# Nanobody variants against a DUF3782 domain-containing protein

Target, from a Magnetococcales bacterium (possibly one domain of the protein): MEIDLLVVNTEVVVLVEVKSRLTEDDVREHLTRLAEFKDFFREYADKRIMGAVAGIVIGESVERFAVNEGLFVMVQSGESMQFANDPEFQPRVW

Starting nanobody: QVQLQESGGGLVQPGGSLRLSCAASGTTIEYNGLGWYRQAPGKERELVASIFSNGGTTYAESVEGRFTISRDNVKNTLYLQMNSLKPEDTAMYYCRDTYDFSWGQGTQVTVSS

In silico complex, binder last:
């Protein structure tokens, strides 16, 4: 199992998938990684697992799909990344 | 146009139970992430619970174990079952689509002896 970026603090692990052009298939593959993560990395079994996807190009349907599946979504805005999720969004915990 | 209408609030004693309903129109809730939010007087609006299209759920720490979010895809309705209610649960409760940002009028829950 390969993971692009892993963000860890005391209680939470966030798995991040990064693509230049994020597709629905990319999101579905990342959801599979999230579902299997604790089986491969048992040292995180007591952590809250969350997911994120990021892209330079994300179509609206892909963005909506990822948000509706409970993922953080980050999209390029100018020279930086912005969350597509509203400020009150709380992600799914795996 | 998506419309969400909350109902089921009321006055209840501490330790009591209520079930909130959120009837949806203009969308099919089966494929959407949905959430319950609340705002108490003088406080910021906060997430209470979410249910995602995959069936996964998230709960605020303050309600975990006491509240249950669910949906009925046939009735196109989101529910929040609230058990073991505390005075701190007193608030206006709102349902919302996780992708769209508009808010409804809400339903008032008051927990008082």
């Amino acid at each position: 199992m390969e993971i692009d970026l892993l963000v860890v603090n005391t209680e939470v692990v966030v798995l991040v998938e990064v693509k230049s052009r994020l597709t629905e298939d990319d999101v579905r593959e990342h959801l599979t990684r999230l579902a299997e993560f604790k089986d491969f990395f048992r040292e995180y079994a007591d952590k809250r697992i969350m997911g994120a996807v990021a892209g330079i190009v994300i179509g609206e349907s892909v963005e909506r799909f990822a948000v509706n599946e409970g993922l953080f979504v980050m999209v390029q805005s100018g020279e930086s990344m912005q969350f597509a999720n509203d400020p009150e969004f709380q992600p799914r915990v795996w | 146009q998506v419309q969400l209408q909350e109902s089921g609030g009321g006055l209840v004693q501490p330790g009591g139970s209520l079930r909130l309903s959120c009837a949806a129109s203009g969308t099919t809730i089966e494929y959407n992430g949905l959430g319950w939010y609340r705002q108490a007087p003088g406080k910021e609006r906060e997430l209470v619970a979410s249910i995602f299209s995959n069936g996964g759920t998230t709960y605020a720490e303050s309600v975990e174990g006491r509240f249950t979010i669910s949906r009925d895809n046939v009735k196109n309705t989101l529910y929040l079952q609230m058990n073991s209610l505390k005075p701190e649960d007193t608030a206006m409760y709102y349902c919302r689509d996780t992708y769209d940002f508009s808010w409804g009028q809400g339903t008032q829950v008051t927990v008082s002896s």

The site combines a helical stretch of the target (E63, R64, V67, N68, E69) with loop residues G70, D86 and E88 to R92. The nanobody meets it with its CDRs and framework residues Y37 and L47. Numbering is sequential along each chain, and all changes are in the nanobody. Structures and effects on binding are computational predictions throughout, not measurements. Each candidate is compared with the parent sequence, the best design up to that point.

## S53K

S53K, in CDR2, is disfavored by the calculation. S53 hydrogen-bonds to the target's N68 backbone and to E69, whereas the lysine candidate has no reliable pose. A positive charge might seem to suit E69, but the long side chain may fit poorly so near the helix.

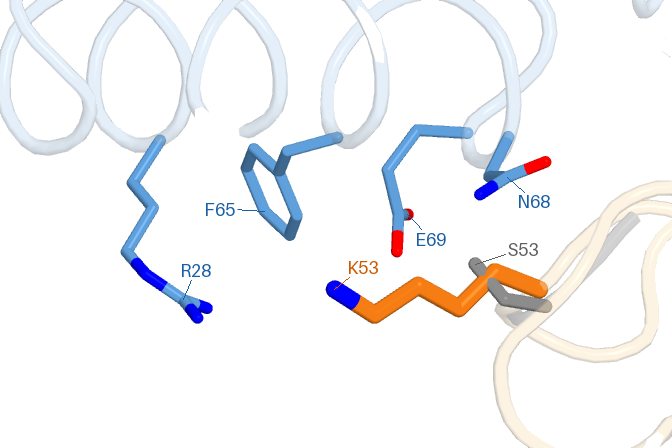
S53K overlaid on the parent pose near target N68 and E69, with the old side chain gray, the new one orange and target residues blue. Here and below, any dashes link polar atoms that lie close in one sampled model; the text follows the consensus of the predictions, so the two can differ.

## Y99F

Predicted affinity falls with Y99F. This CDR3 tyrosine lies against target E63, R64 and V67. Only a hydroxyl is removed, yet the complex becomes uncertain, which the contacts do not explain.

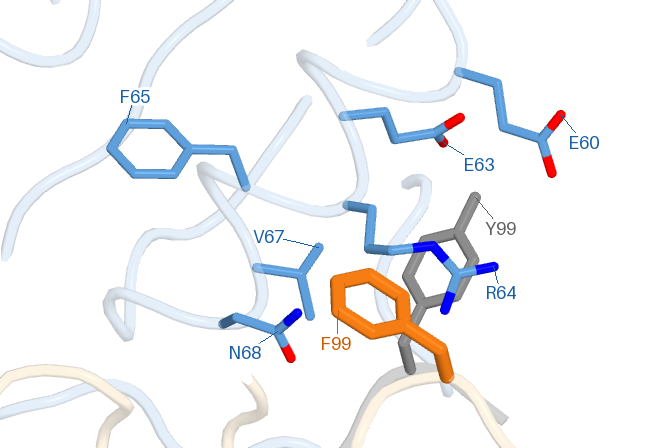
Y99F overlaid on the parent pose beside target E63, R64 and V67.

## S50R+S53N+Y99A

S50R+S53N+Y99A underperforms in silico, and no dependable pose emerges. The changes enlarge a CDR2 serine that grazes target Q90, replace the serine bonded to N68 and E69, and remove the ring covering the helix. Any of them could be responsible.

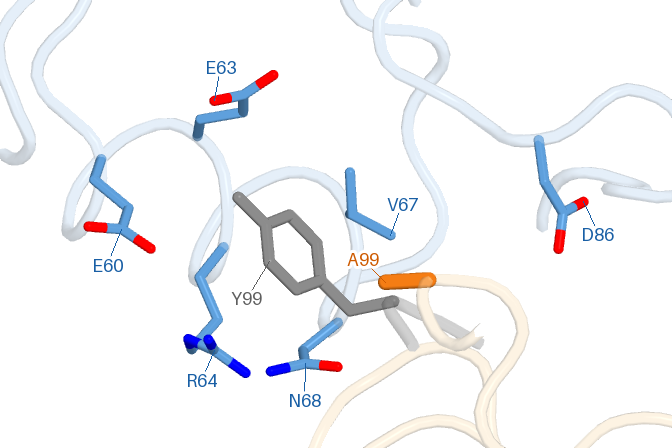
Y99A overlaid on the parent pose near target E63, R64 and V67.

## N54S

N54S leaves predicted affinity about level. In CDR2, serine keeps asparagine's hydrogen bonds to target E69 and R92 but loses the packing on both and the bond to the E69 backbone. A smaller polar group appears sufficient, and the parent sequence stays.

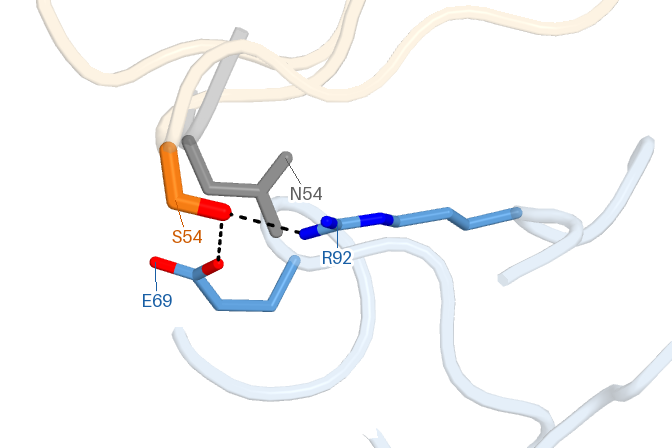
N54S with target E69 and R92.

## G56S+T58N+T98Y

G56S+T58N+T98Y is favored by the calculation and becomes the parent sequence. In CDR2, G56 only brushes target R92, while serine packs against it and forms a hydrogen bond. N58 keeps threonine's bond to the P91 backbone and also reaches that of V93.

In CDR3, the marginal contacts of T98 give way to tyrosine packing on target F89, which nanobody F52 no longer touches. Framework Y37 gains a bond to the E88 backbone. Fuller coverage of the loop plausibly helps, though this candidate cannot apportion the credit.

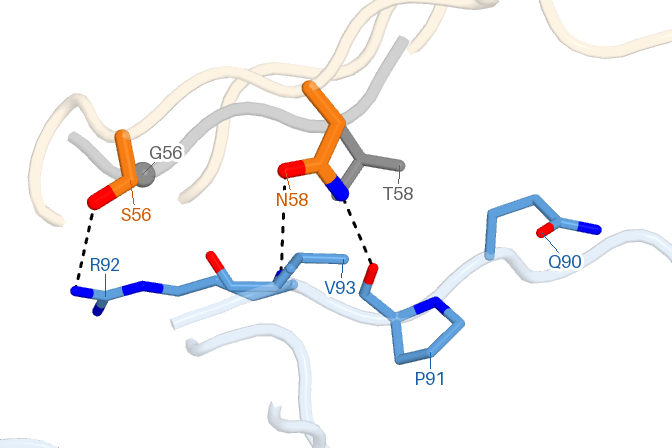
T58N and G56S along target Q90, P91, R92 and V93.

## R96Y

With R96Y, predicted affinity drops sharply. R96, in CDR3, forms a salt bridge with target D86, and the tyrosine candidate cannot be placed with confidence. This acidic patch probably needs a positive partner, which a neutral ring cannot supply.

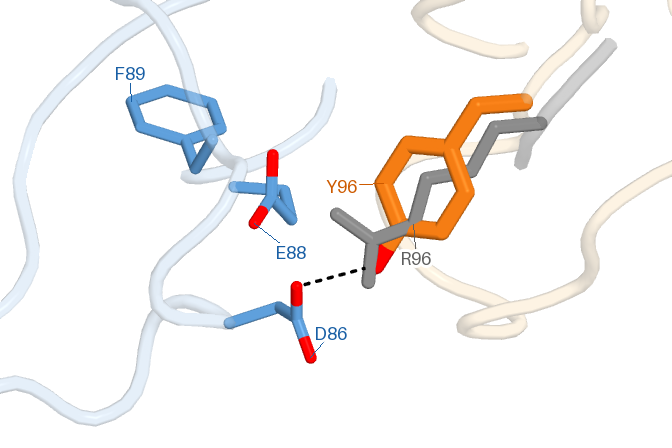
R96Y near target D86, E88 and F89.

## S53G

S53G outperforms the parent sequence in silico and is carried forward. Glycine gives up serine's side-chain contacts with target N68 and E69 but keeps the backbone-to-backbone bond with N68. The backbone of nanobody N54 now bonds to E69, and N58 packs on R92 and V93. Removing the side chain may let CDR2 settle more comfortably, consistent with the poor result for lysine.

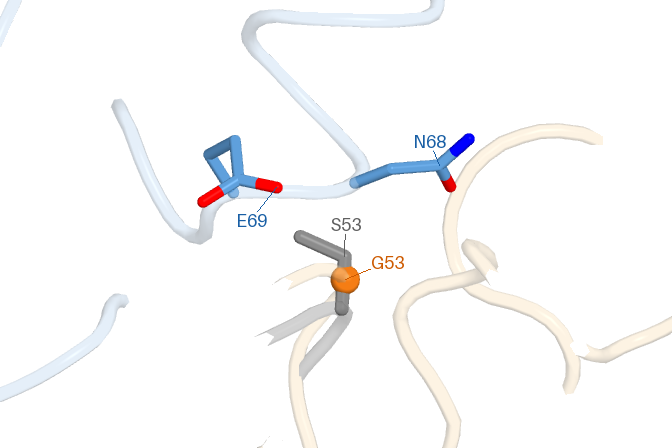
S53G beside target N68 and E69.

## G53Y+S56P+Y99I

G53Y+S56P+Y99I is much less likely to bind, by the model. Y53 keeps the backbone bond to target N68 and adds packing there. P56 still rests on R92 but cannot hydrogen-bond to it, and I99 trades contact with E63 for N68.

The bond from nanobody N54 to E69 and a salt bridge from framework R45 to E88 also disappear. Lost polar contacts may outweigh the added packing, but no single change can be blamed.

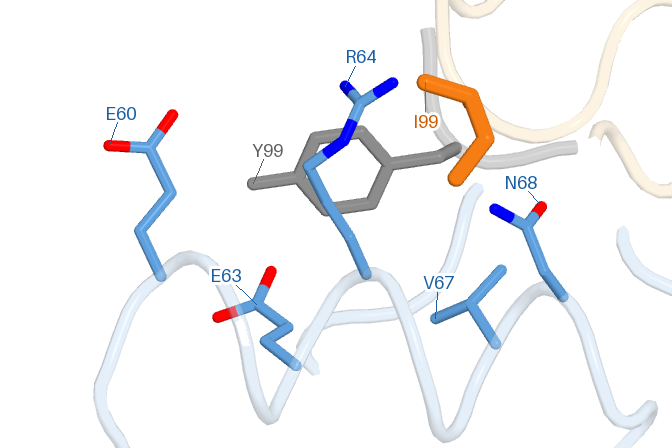
Y99I near target E63, R64, V67 and N68.

## Y99F in the updated parent sequence

This time Y99F makes no clear difference to predicted binding and is not adopted. Phenylalanine covers target E63, R64 and V67 just as tyrosine does. The hydroxyl looks dispensable here, so the earlier setback seems to depend on the surrounding sequence.

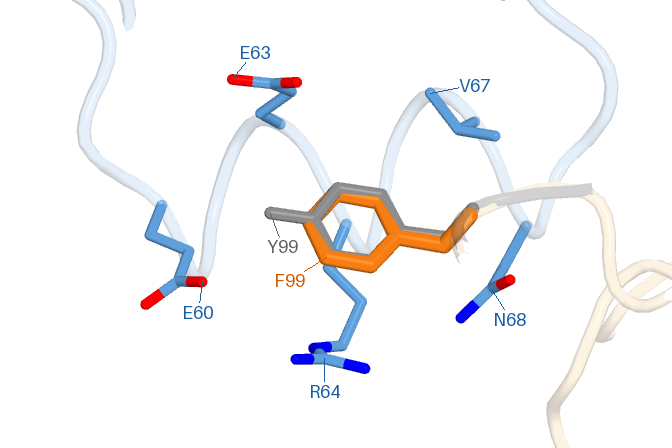
Y99F against target E63, R64 and V67.

## F101I

Predicted affinity rises with F101I, which joins the parent sequence. In CDR3, phenylalanine contacts target N85 and D86, while isoleucine touches only D86. Elsewhere, nanobody D100 gains a salt bridge to R64, Y37 packs on Q90 and N54 on E69, although F52 leaves P91. The benefit may be indirect, with the smaller side chain letting its neighbors seat better.

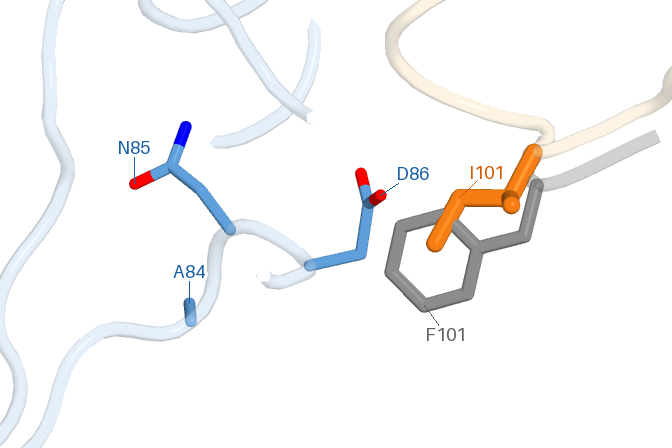
F101I near target A84, N85 and D86.

## F52K

The calculation strongly disfavors F52K. The CDR2 ring lies across target E69, G70 and R92, and with lysine the pose is unresolved. Lysine could pair with E69, but it lacks a flat packing face and may be repelled by R92.

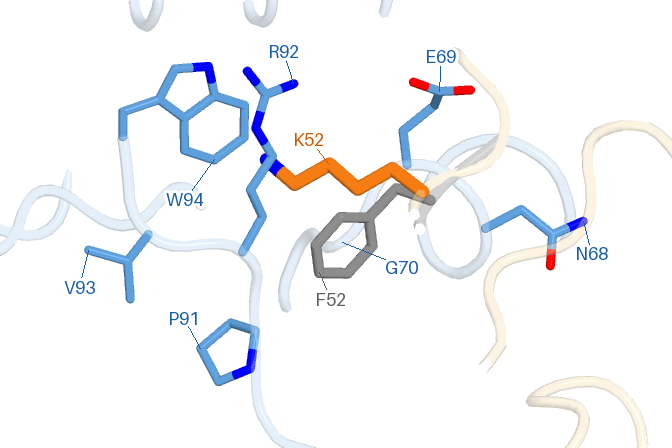
F52K overlaid on the parent pose near target E69, G70 and R92.

## Y31G+N58T+D100G

Y31G+N58T+D100G underperforms by a wide margin in silico. Position 31, in CDR1, only skims target N68 with either residue. T58 loses asparagine's packing on R92 and V93 and its bond to the V93 backbone, while G100 forfeits the salt bridge to R64.

Weaker contact with both loop and helix is a plausible cause, despite a new bond from nanobody N32 to N68. The individual effects are not separated.

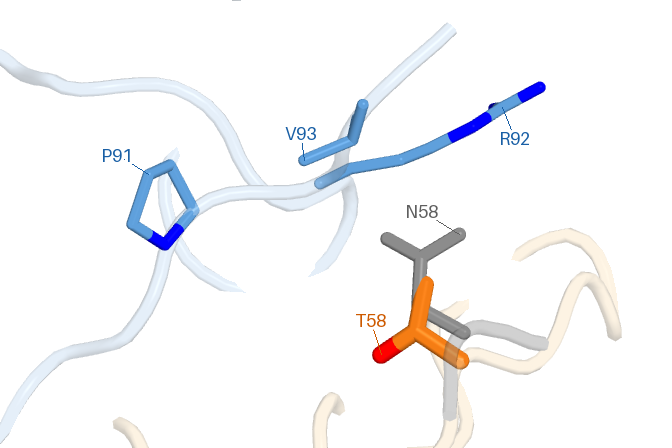
N58T beside target P91, R92 and V93.

## F52Y

F52Y is about as likely to bind as the parent sequence, by the model, and is not kept. Tyrosine preserves the packing on target E69, G70 and R92, adds P91, and hydrogen-bonds to the backbone from Q90 to R92. Meanwhile, nanobody Y37 and N54 lose packing on Q90 and E69, respectively. Taken with the lysine result, this suggests that the ring matters more than the added bonds.

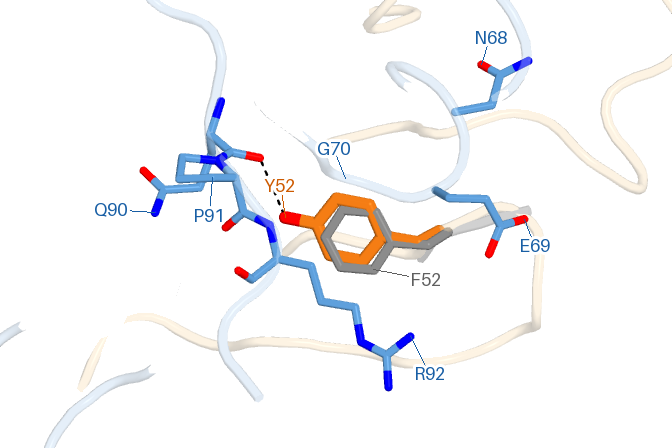
F52Y among target E69, G70, Q90, P91 and R92.

## N54S in the updated parent sequence

N54S is again neutral in the calculation, so asparagine remains. Serine loses the packing on target E69 but retains the bond made through the nanobody backbone, which does not require a particular side chain.

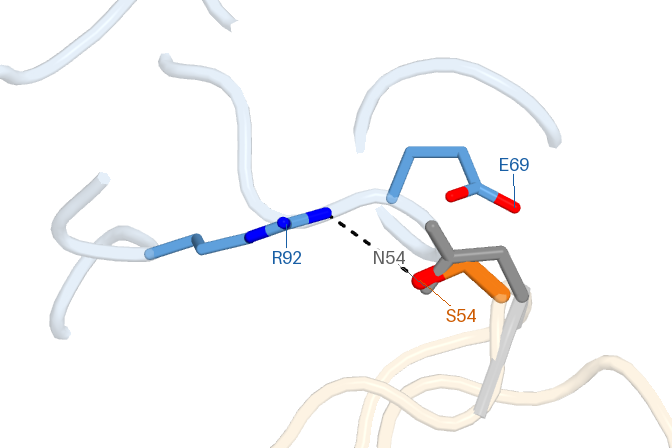
N54S near target E69 and R92.

## N32D

Predicted affinity holds roughly steady with N32D, and the parent sequence is unchanged. Both residues make only glancing contact with target N68, so the added CDR1 charge seems to have little to act on.

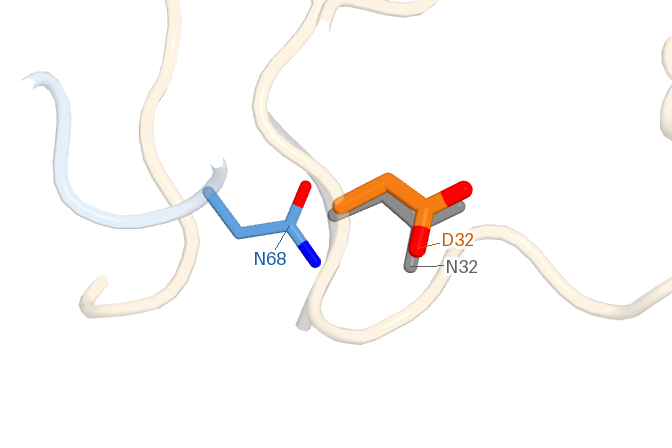
N32D beside target N68.

## S56G

The reversion S56G lowers predicted affinity. Glycine loses serine's hydrogen bond and packing with target R92. Nanobody N54 picks up bonds to E69 and R92, apparently without compensating, and Y37 leaves Q90. This isolated change supports a contribution from S56 to the earlier triple change.

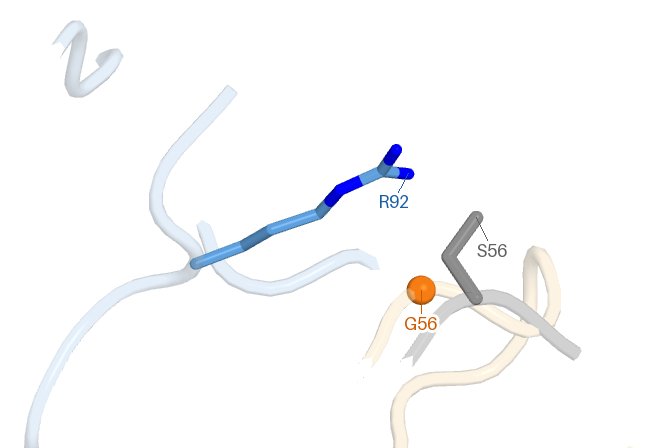
S56G next to target R92.

## E30R+N54S+Y98L

E30R+N54S+Y98L is less likely to bind, by the model. Position 30, in CDR1, has no lasting target contact before or after. S54 keeps its backbone bond to target E69 and adds a bond to R92. L98 loses tyrosine's packing on F89, and nanobody Y37 loses its contacts with E88 and Q90.

Since N54S alone is neutral, the missing ring is a reasonable suspect, though an effect of E30R is not excluded.

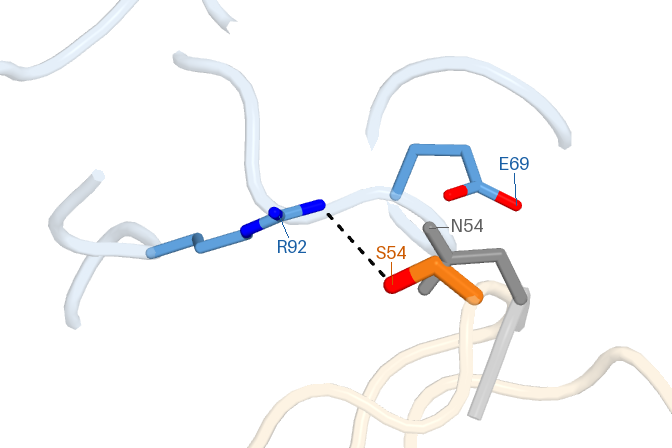
N54S shown with target E69 and R92.

## I101N

I101N is disfavored by the calculation. Asparagine packs on target D86 as isoleucine does, but nanobody Y37 loses Q90 while N58 gains a bond to the P91 backbone. The local contacts offer little explanation; a compact nonpolar residue may support CDR3 better than a polar one.

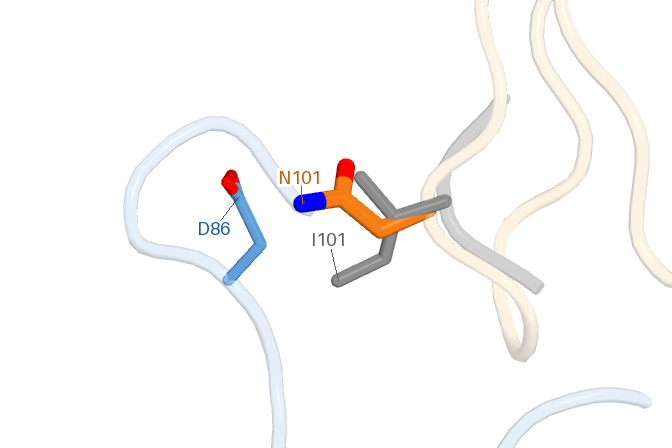
I101N against target D86.

## E30R+G53S+N54S

Predicted affinity falls with E30R+G53S+N54S. R30 again makes no stable target contact. S53 restores side-chain bonds to the target's N68 backbone and to E69, while S54 exchanges its E69 contacts for a bond to R92. The result agrees with the earlier preference for glycine at 53, although the changes are not separated here.

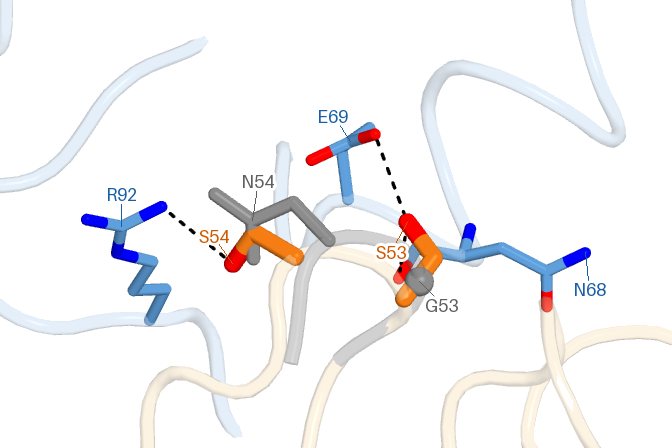
G53S and N54S near target N68, E69 and R92.

## The best design

The best design carries S53G+G56S+T58N+T98Y+F101I. It far outperforms the starting nanobody in silico, and its interface is predicted with confidence.

Final sequence: QVQLQESGGGLVQPGGSLRLSCAASGTTIEYNGLGWYRQAPGKERELVASIFGNGSTNYAESVEGRFTISRDNVKNTLYLQMNSLKPEDTAMYYCRDYYDISWGQGTQVTVSS

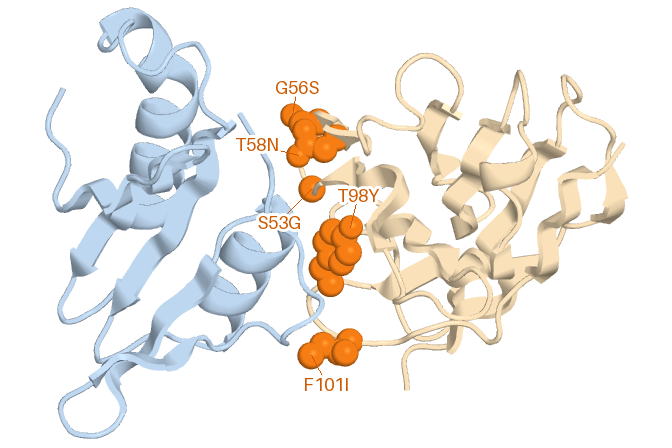
The final complex, with the target pale blue, the nanobody pale orange and side chains that differ from the start as orange spheres.

## What the predictions favor

In CDR2, the predictions favor an aromatic ring at 52 over target E69, G70 and R92, glycine at 53 for backbone pairing with N68, and serine at 56 against R92. Position 54 accepts asparagine or serine. N58 reaches R92 and V93, though its contribution is tested only in combinations.

In CDR3, they favor arginine at 96 opposite target D86 and isoleucine at 101. The best design also has an aromatic residue at 98 on F89 and an acidic one at 100 opposite R64, neither tested alone. A ring at 99 covers the helix, with tyrosine the safer choice across backgrounds. Framework Y37, R45, L47 and W103 complete the interface around target E88 and Q90.

The calculations argue against lysine at 52 or 53, tyrosine in place of R96, glycine at 56 and asparagine at 101. A nearby opposite charge or an extra hydrogen bond is not enough to raise predicted affinity; the side chain also appears to need a size and shape that suit its position.